The target is a bacterial type I restriction enzyme R protein N-terminal domain-containing protein.

Target sequence: MTKSHRPPILKPDETYTFRKYFELRFAPADILQELGVNLTRGTIDWPVSNNQISRLIDLKERLEEAMQRVSLTSEAARREVLIAPILLEVAHITESKINIEYPIEINQFLRGDLDYYLQSQHQVLVVEAKHADLTRGFTQLAVELIALDQWVEGDEPILYGAVTTGDIWQFGSFQRENKLITQDLMLYRVPTDLEMLMQILVGILT

Starting nanobody, numbered sequentially: DVQLQASGGGSVQAGGSLRLSCVASQNIEDLNNMGWYRQVPGSQRERVALIFARFTIYAGSVEGRFTISRDNAKNSIYLQMNNLKPEDSAVYYCRANLRKSYWGQGTQVTVSS

Co-folded model of the target and the binder:
């Protein structure tokens, strides 16, 4: 933390929903620093999954047809035909519960709805949907992970999430003890990287 | 695990002052979320004052009258309560959030009209 003369980004007398962070035009690291969290870009070590995904081919074909037939200009379309099918298959494999539009309120800086919140016996996962601009979308995801850290009681040292347009996925992690968000350098494309994407999502929740 | 010990409660007349203290069993310098809550029997605990990152946040009913502070050298947080009113009577609990909520045992505040 620096002793800076610049005005603070976040104002104590205002309310900030998760979506409002998407609209802020400040550097993500500076925004997160005001919430007491550091940001780095790097490689995330994923929990290893060797599960055979028996319905992968069927899922891939469904996604490919949706991309041909559906206009994907809106977040809603992407959620319905790209993101939800992937997350439903992940939930099937991991026996997870999916909450859609899950409300959280910690305080005036940490509140709003999580687009998708998956819970397994072992871990949780947040997925934030955007129609475009995954760079600013990642700031919103990071704030959602900070809120989730305050919401979830348990000993898991790392919380995971993803921001996605449905056809491109970017992961983040929050090391809870170190107060560190890592933005993954890798992007995963659907359908090209679907198998790896699924193994990561399943591995997080297993 | 973090253990929290709250103290400083008591009985005062309306308009009086009290200072609550909460001592933590470990270093609090890196904690981002600490505060004071209060509970009247039969009601849910309500947030009174919170230190969250670089911010302090107060319930509207106590703003301007109560001040939360921390002393990292003593692993302590404090609640200075001025101009107390009978409706401030409650059991006051300190809370720290690391990877889960840790609560102190509470200290009774009673304000007579």
């Amino acid at each position: 933390m620096t002793k800076s003369h610049r005005p603070p980004i976040l104002k104590p007398d205002e309310t900030y929903t998760f979506r409002k962070y998407f609209e802020l035009r400040f550097a993500p690291a500076d925004i997160l620093q005001e919430l007491g969290v550091n940001l780095t870009r790097g490689t995330i070590d994923w929990p290893v999954s060797n599960n055979q995904i028996s319905r992968l081919i069927d899922l891939k074909e469904r996604l490919e047809e949706a991309m041909q037939r559906v206009s994907l200009t809106s977040e809603a379309a992407r959620r319905e035909v790209l993101i939800a099918p992937i997350l439903l298959e992940v939930a099937h494999i991991t026996e997870s519960k999916i909450n859609i539009e899950y409300p959280i309120e910690i305080n005036q800086f940490l509140r709003g709805d999580l687009d998708y919140y998956l819970q397994s016996q072992h871990q949780v996962l947040v997925v934030e949907a955007k129609h475009a601009d995954l760079t600013r979308g990642f700031t919103q995801l990071a704030v959602e992970l900070i809120a989730l850290d305050q919401w979830v009681e348990g000993d898991e040292p790392i919380l995971y999430g993803a921001v996605t347009t449905g056809d491109i996925w970017q992961f983040g992690s929050f090391q809870r003890e170190n107060k560190l968000i890592t933005q993954d350098l890798m992007l995963y494309r659907v359908p090209t990287d679907l198998e790896m994407l699924m193994q990561i999502l399943v591995g997080i929740l297993t | 695990d973090v253990q929290l010990q709250a103290s400083g409660g008591g009985s005062v007349q309306a308009g009086g002052s009290l200072r609550l203290s909460c001592v933590a069993s470990q270093n609090i310098e890196d904690l981002n979320n600490m505060g004071w809550y209060r509970q009247v029997p039969g009601s849910q605990r309500e947030r009174v004052a919170l230190i969250f990152a670089r911010f302090t946040i107060y319930a509207g009913s106590v703003e301007g009258r109560f001040t939360i502070s921390r002393d990292n050298a003593k692993n302590s947080i404090y609640l200075q309560m001025n101009n107390l009113k009978p409706e401030d009577s409650a059991v006051y609990y300190c809370r720290a959030n690391l990877r889960k909520s840790y609560w102190g045992q509470g200290t009774q505040v009673t304000v007579s009209s």

All structures and binding changes here are computed predictions, not laboratory measurements.

## Candidate 1

Problem: Is binding impaired by the nanobody substitutions Phe52→Ile in CDR2 and Arg99→Asn in CDR3?

Solution: Yes, predicted binding is impaired. Neither design docks convincingly, so contacts cannot explain why. The starting nanobody remains the current lead.

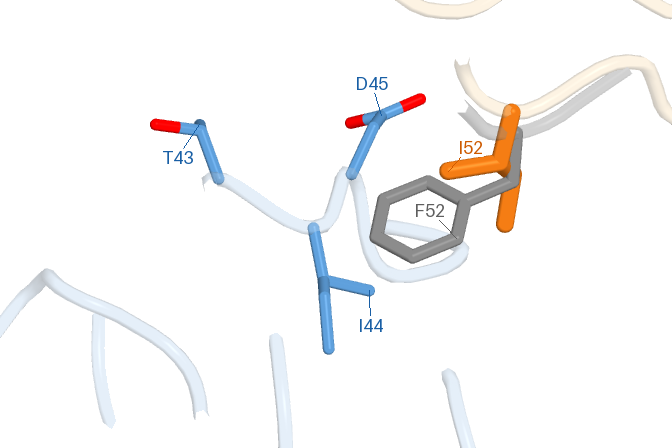
Phe52→Ile near target Thr43 and Ile44, overlaid on the new pose, with the old side chain gray, the new orange and target residues blue. Only one of the repeated predictions is pictured each time, with dashes for its possible hydrogen bonds; only those that persist from model to model count as bonds in the text.

## Candidate 2

Problem: If we introduce Asp30→Tyr and Asn33→Tyr in CDR1 with Phe55→Ile in CDR2, does binding go down?

Solution: Yes, predicted binding drops. Again, there is no reliable pose to interpret.

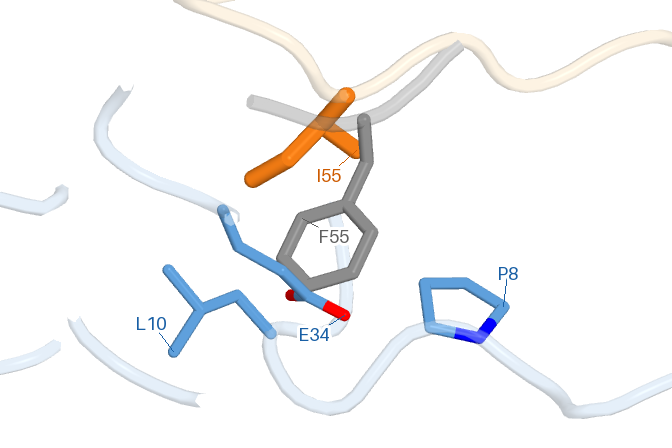
Phe55→Ile, overlaid on the new pose, near target Pro8, Leu10 and Glu34.

## Candidate 3

Problem: If Asn33→Phe in CDR1 and Phe52→Ile and Ile57→Met in CDR2 were made, would binding suffer?

Solution: Yes, it is expected to suffer. The placement stays too uncertain to suggest a cause, and nothing carries forward.

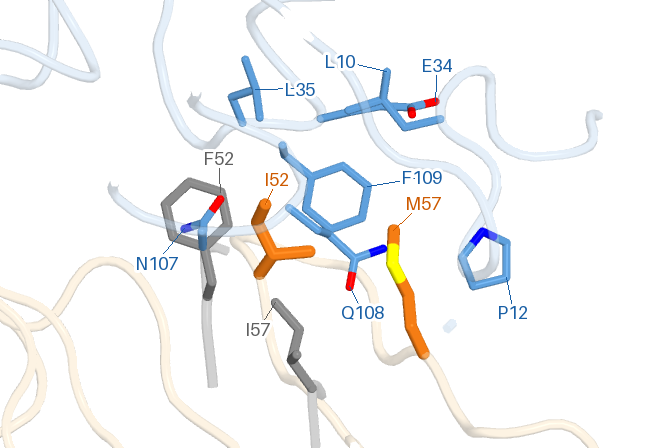
Phe52→Ile and Ile57→Met near target Leu35, Asn107 and Phe109.

## Candidate 4

Problem: Is binding impaired by Arg99→Tyr alone?

Solution: Not at all; predicted binding is enhanced. The nanobody now adopts a defined pose, with Tyr99 against target Arg176. Removing a positive charge beside that arginine plausibly relieves repulsion. This becomes the current lead.

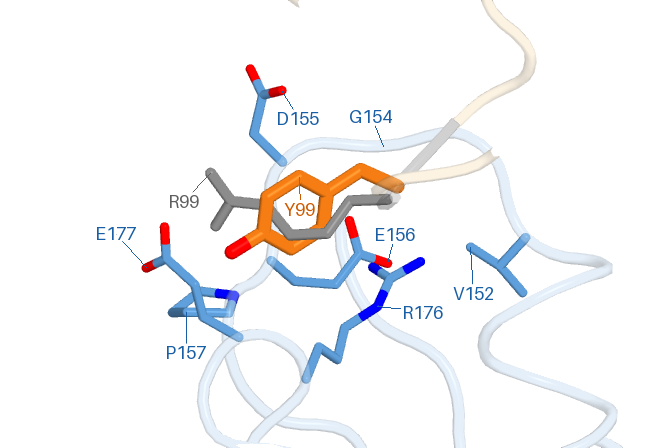
Arg99→Tyr near target Asp155, Arg176 and Glu177.

## Candidate 5

Problem: If we introduce Asp30→Trp and Tyr99→Glu, does binding go down?

Solution: Yes, predicted binding drops sharply. In the current lead, Asp30's backbone hydrogen-bonds to target Lys179 and Tyr99 meets target Arg176. The candidate loses its defined pose, and either substitution could be responsible.

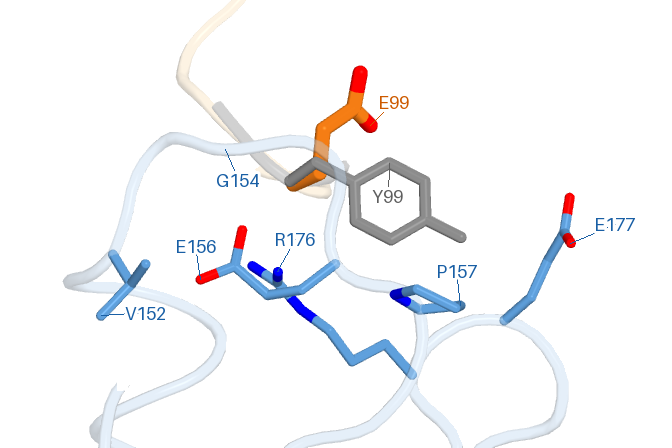
Tyr99→Glu, overlaid on the earlier pose, near target Arg176 and Glu177.

## Candidate 6

Problem: If Tyr99→Lys were made, would binding suffer?

Solution: Yes, modelled binding suffers badly. Packing against target Arg176 gives way to an uncertain placement. Lysine restores the starting design's positive charge here, supporting the idea of repulsion.

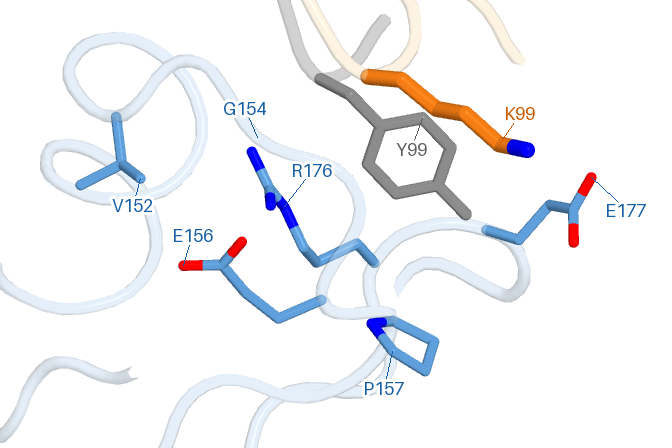
Tyr99→Lys, overlaid on the earlier pose, near target Arg176 and Glu177.

## Candidate 7

Problem: Is binding impaired by Arg54→Met and Phe55→Val in CDR2 with Ser101→Phe in CDR3?

Solution: Yes, predicted binding is severely impaired, leaving no dependable pose. In the current lead, Arg54 touches target Pro8 and forms a salt bridge with target Glu34, Phe55 nestles against target Leu10, Pro12 and Phe109, and Ser101 grazes target Glu153. Losing the charge and the ring probably hurts, though neither is isolated.

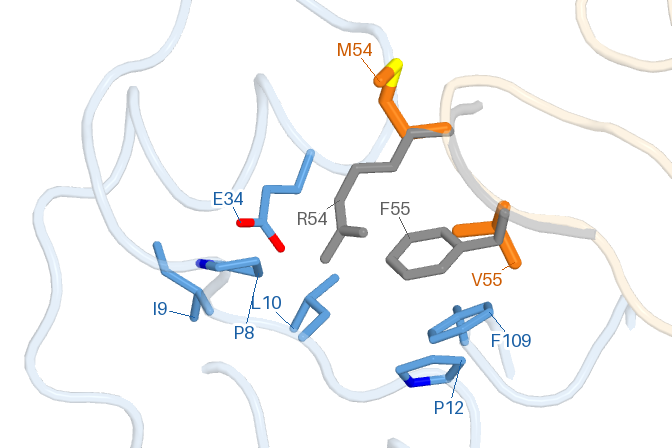
Arg54→Met and Phe55→Val, overlaid on the earlier pose, near target Leu10, Glu34 and Phe109.

## Candidate 8

Problem: If we introduce Ile57→Tyr with Lys100→Ala in CDR3, does binding go down?

Solution: Yes, computed binding falls steeply, and the pose becomes uncertain. Beforehand, Ile57 rests on target Phe109 and Lys100 brushes target Glu153. Tyrosine may crowd the former, or losing lysine may weaken attraction to an acidic patch.

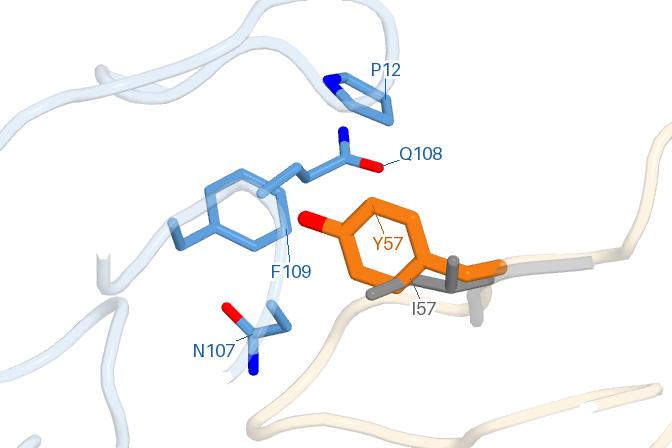
Ile57→Tyr, overlaid on the earlier pose, near target Asn107 and Phe109.

## Candidate 9

Problem: If Leu31→Phe in CDR1, Ile57→Phe and Tyr99→Arg were made, would binding suffer?

Solution: Yes, it is predicted to suffer, with no settled pose. Leu31 has no steady contact to lose, whereas Ile57 and Tyr99 meet target Phe109 and Arg176, respectively. The returning positive charge is a suspect, but the effects cannot be separated.

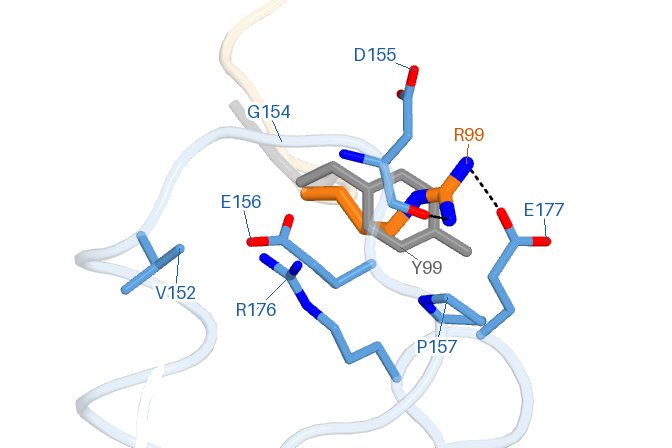
Tyr99→Arg near target Asp155 and Arg176.

## Candidate 10

Problem: Is binding impaired by Phe55→Tyr?

Solution: No, predicted binding is roughly preserved. The ring still meets target Leu10, Pro12 and Phe109, and now also reaches target Pro8 and hydrogen-bonds to the target's Glu34 and Leu10 backbone. Further contacts appear elsewhere. The new bonds may only repay the cost of stripping water from the hydroxyl. The current lead keeps Phe55.

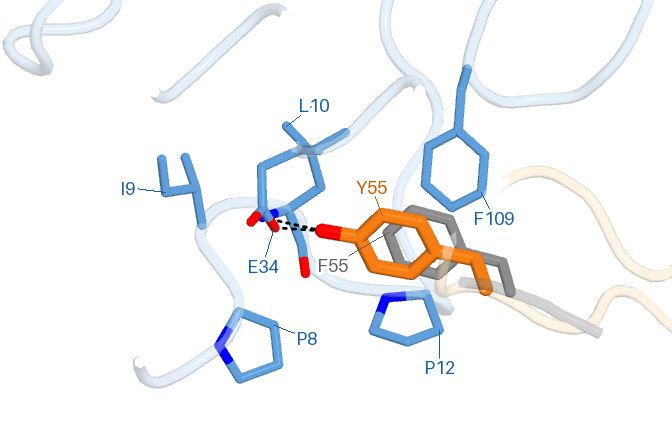
Phe55→Tyr near target Leu10, Pro12, Glu34 and Phe109.

## Candidate 11

Problem: If we introduce Leu31→Phe and Asn32→Thr in CDR1 with Asn97→His in CDR3, does binding go down?

Solution: No, predicted binding rises greatly. Position 31 gains a backbone hydrogen bond to target Lys179. Where Asn32 only skims the surface, Thr32 hydrogen-bonds to target Gln150 and leans on target Lys179. His97 trades asparagine's hydrogen bond with target Gln150 for one to the backbone of target Asp149, and packs against both.

Together they seem to fit this polar patch more closely, and all three enter the current lead.

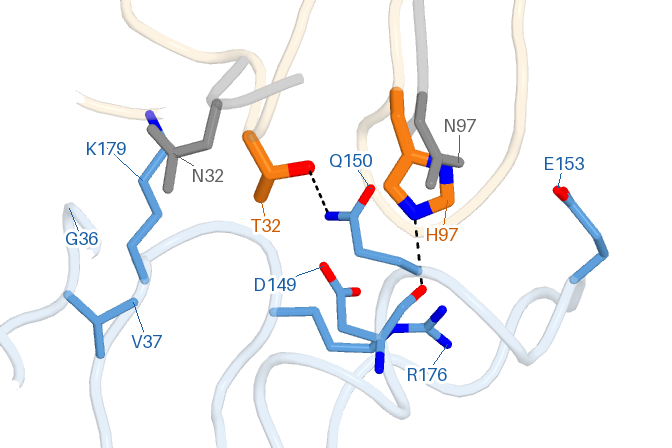
Asn32→Thr and Asn97→His near target Asp149, Gln150 and Lys179.

## Candidate 12

Problem: If Ala53→Glu in CDR2 and Tyr99→Gly were made, would binding suffer?

Solution: No, it is actually expected to improve. Glu53 keeps alanine's contact with target Leu35 and adds target Gly36. Gly99 gives up tyrosine's packing against target Asp155 and Arg176 but retains the backbone hydrogen bond to that arginine, so the ring appears dispensable here.

Nearby, the nanobody's Phe31, Thr32 and Ser101 lose hydrogen bonds, its Asp30 and His97 gain them, and its Leu98 reaches target Lys179. Glycine's flexibility may let the loops resettle, although Glu53 could also explain the gain. Both join the current lead.

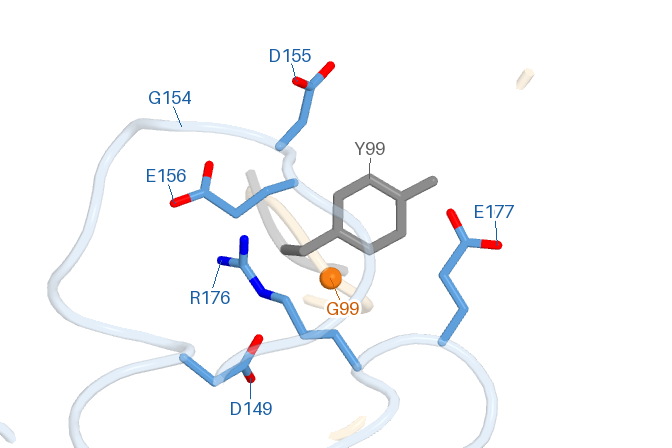
Tyr99→Gly near target Asp155 and Arg176.

## Candidate 13

Problem: Is binding impaired by Phe52→Met and Glu53→Pro?

Solution: Yes, modelled binding is greatly impaired. Phe52 spans target Leu35, Phe109 and Leu110, while Met52 reaches only target Phe109. Pro53 keeps target Gly36 but loses target Leu35, and the nanobody's Asn33 and Arg54 lose hydrogen bonds. Poorer hydrophobic coverage and proline's rigid backbone may both contribute.

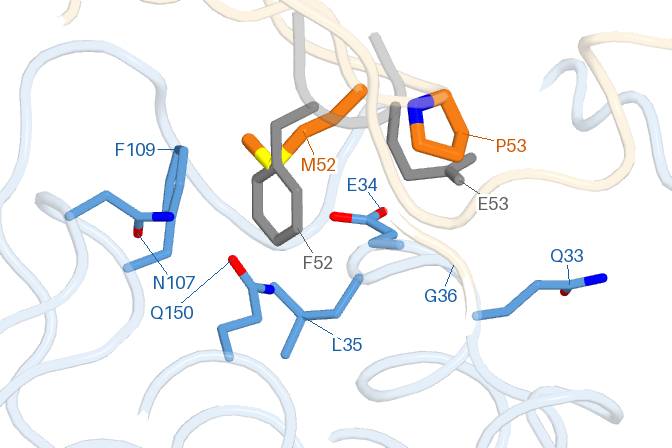
Phe52→Met and Glu53→Pro near target Leu35, Gly36 and Phe109.

## Candidate 14

Problem: If we introduce Thr32→Tyr, Glu53→Tyr and Leu98→Tyr, one per CDR, does binding go down?

Solution: Yes, predicted binding plunges. Tyr32 loses threonine's light contacts, while Tyr53 retains target Leu35 and Gly36. Position 98 switches from packing against target Glu177 and Lys179 to hydrogen-bonding with target Asp149 and Lys179. Meanwhile, the nanobody's Glu29 and Asp30 lose their backbone bonds to that lysine, and Phe52 leaves target Phe109. The added bulk may displace the loops.

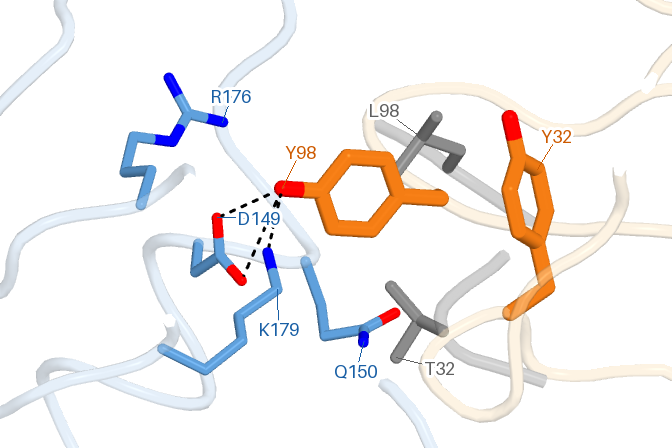
Leu98→Tyr and Thr32→Tyr, overlaid on the new pose, near target Asp149, Gln150 and Lys179.

## Candidate 15

Problem: If Lys100→Arg were made, would binding suffer?

Solution: No, predicted binding holds about steady. Arginine touches target Asp155 more lightly than lysine does, but keeping a positive charge near this acid may suffice. The current lead retains Lys100.

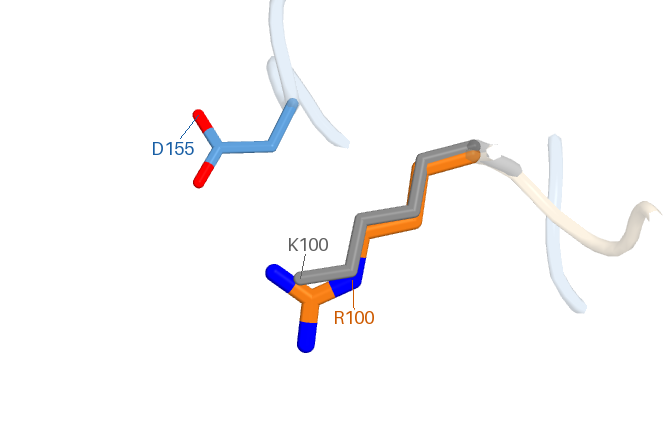
Lys100→Arg near target Asp155.

## Candidate 16

Problem: Is binding impaired by Thr32→Ser, Arg54→Gly and Lys100→Arg?

Solution: Yes, predicted binding is heavily impaired, and no reliable pose remains. Thr32 makes only glancing contacts and Lys100→Arg alone is about neutral, so suspicion falls on Arg54→Gly. Glycine cannot replace arginine's salt bridge to target Glu34, and its contacts with the target's Pro8 and Leu10 backbone probably go too.

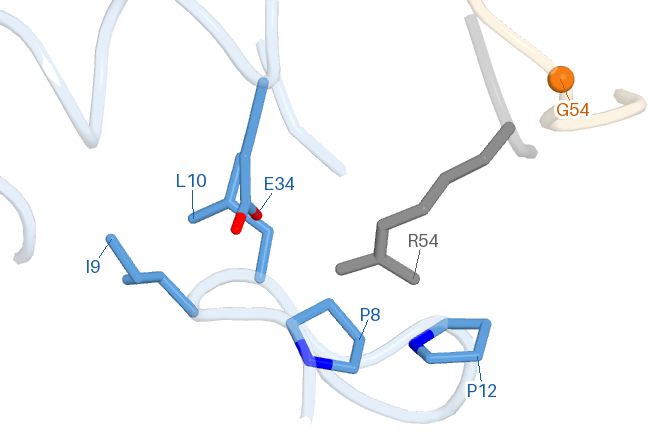
Arg54→Gly near target Pro8, Leu10 and Glu34.

## What the target wants

Candidate 12 is the best overall, with predicted binding far above the starting nanobody's. It carries Leu31→Phe, Asn32→Thr, Ala53→Glu, Asn97→His and Arg99→Gly.

Final sequence: DVQLQASGGGSVQAGGSLRLSCVASQNIEDFTNMGWYRQVPGSQRERVALIFERFTIYAGSVEGRFTISRDNAKNSIYLQMNNLKPEDSAVYYCRAHLGKSYWGQGTQVTVSS

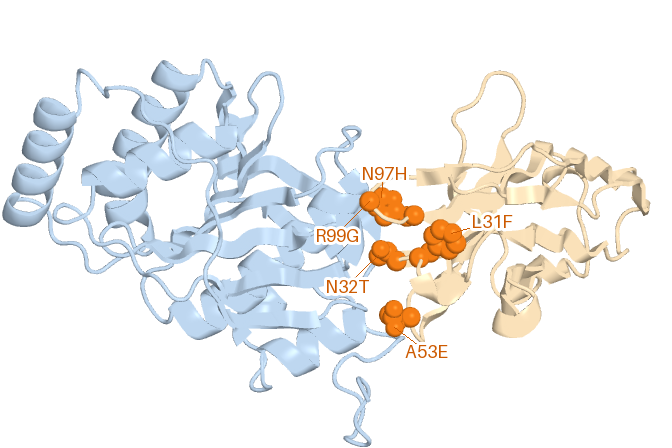
The final complex, with the target pale blue, the nanobody pale orange and side chains that differ from the start as orange spheres.

In CDR2, the predictions favor hydrophobic cover around target Phe109: phenylalanine at 52, phenylalanine or tyrosine at 55, and isoleucine at 57. Alongside them, Arg54 pairs with target Glu34.

On the polar patch, they favor Asn33 and His97 hydrogen-bonding to target Gln150 and Asp149, Leu98 against target Glu177 and Lys179, and a positive side chain at 100 near target Asp155. The nanobody's backbone contributes too, bonding from positions 29 and 30 to target Lys179 and from Gly99 to target Arg176.

The predictions most clearly disfavor a positive charge at nanobody position 99. On the less certain evidence of combined substitutions, they also argue against removing Arg54 or the rings at 52 and 55, placing proline at 53, and adding bulky aromatics at 32, 57 or 98.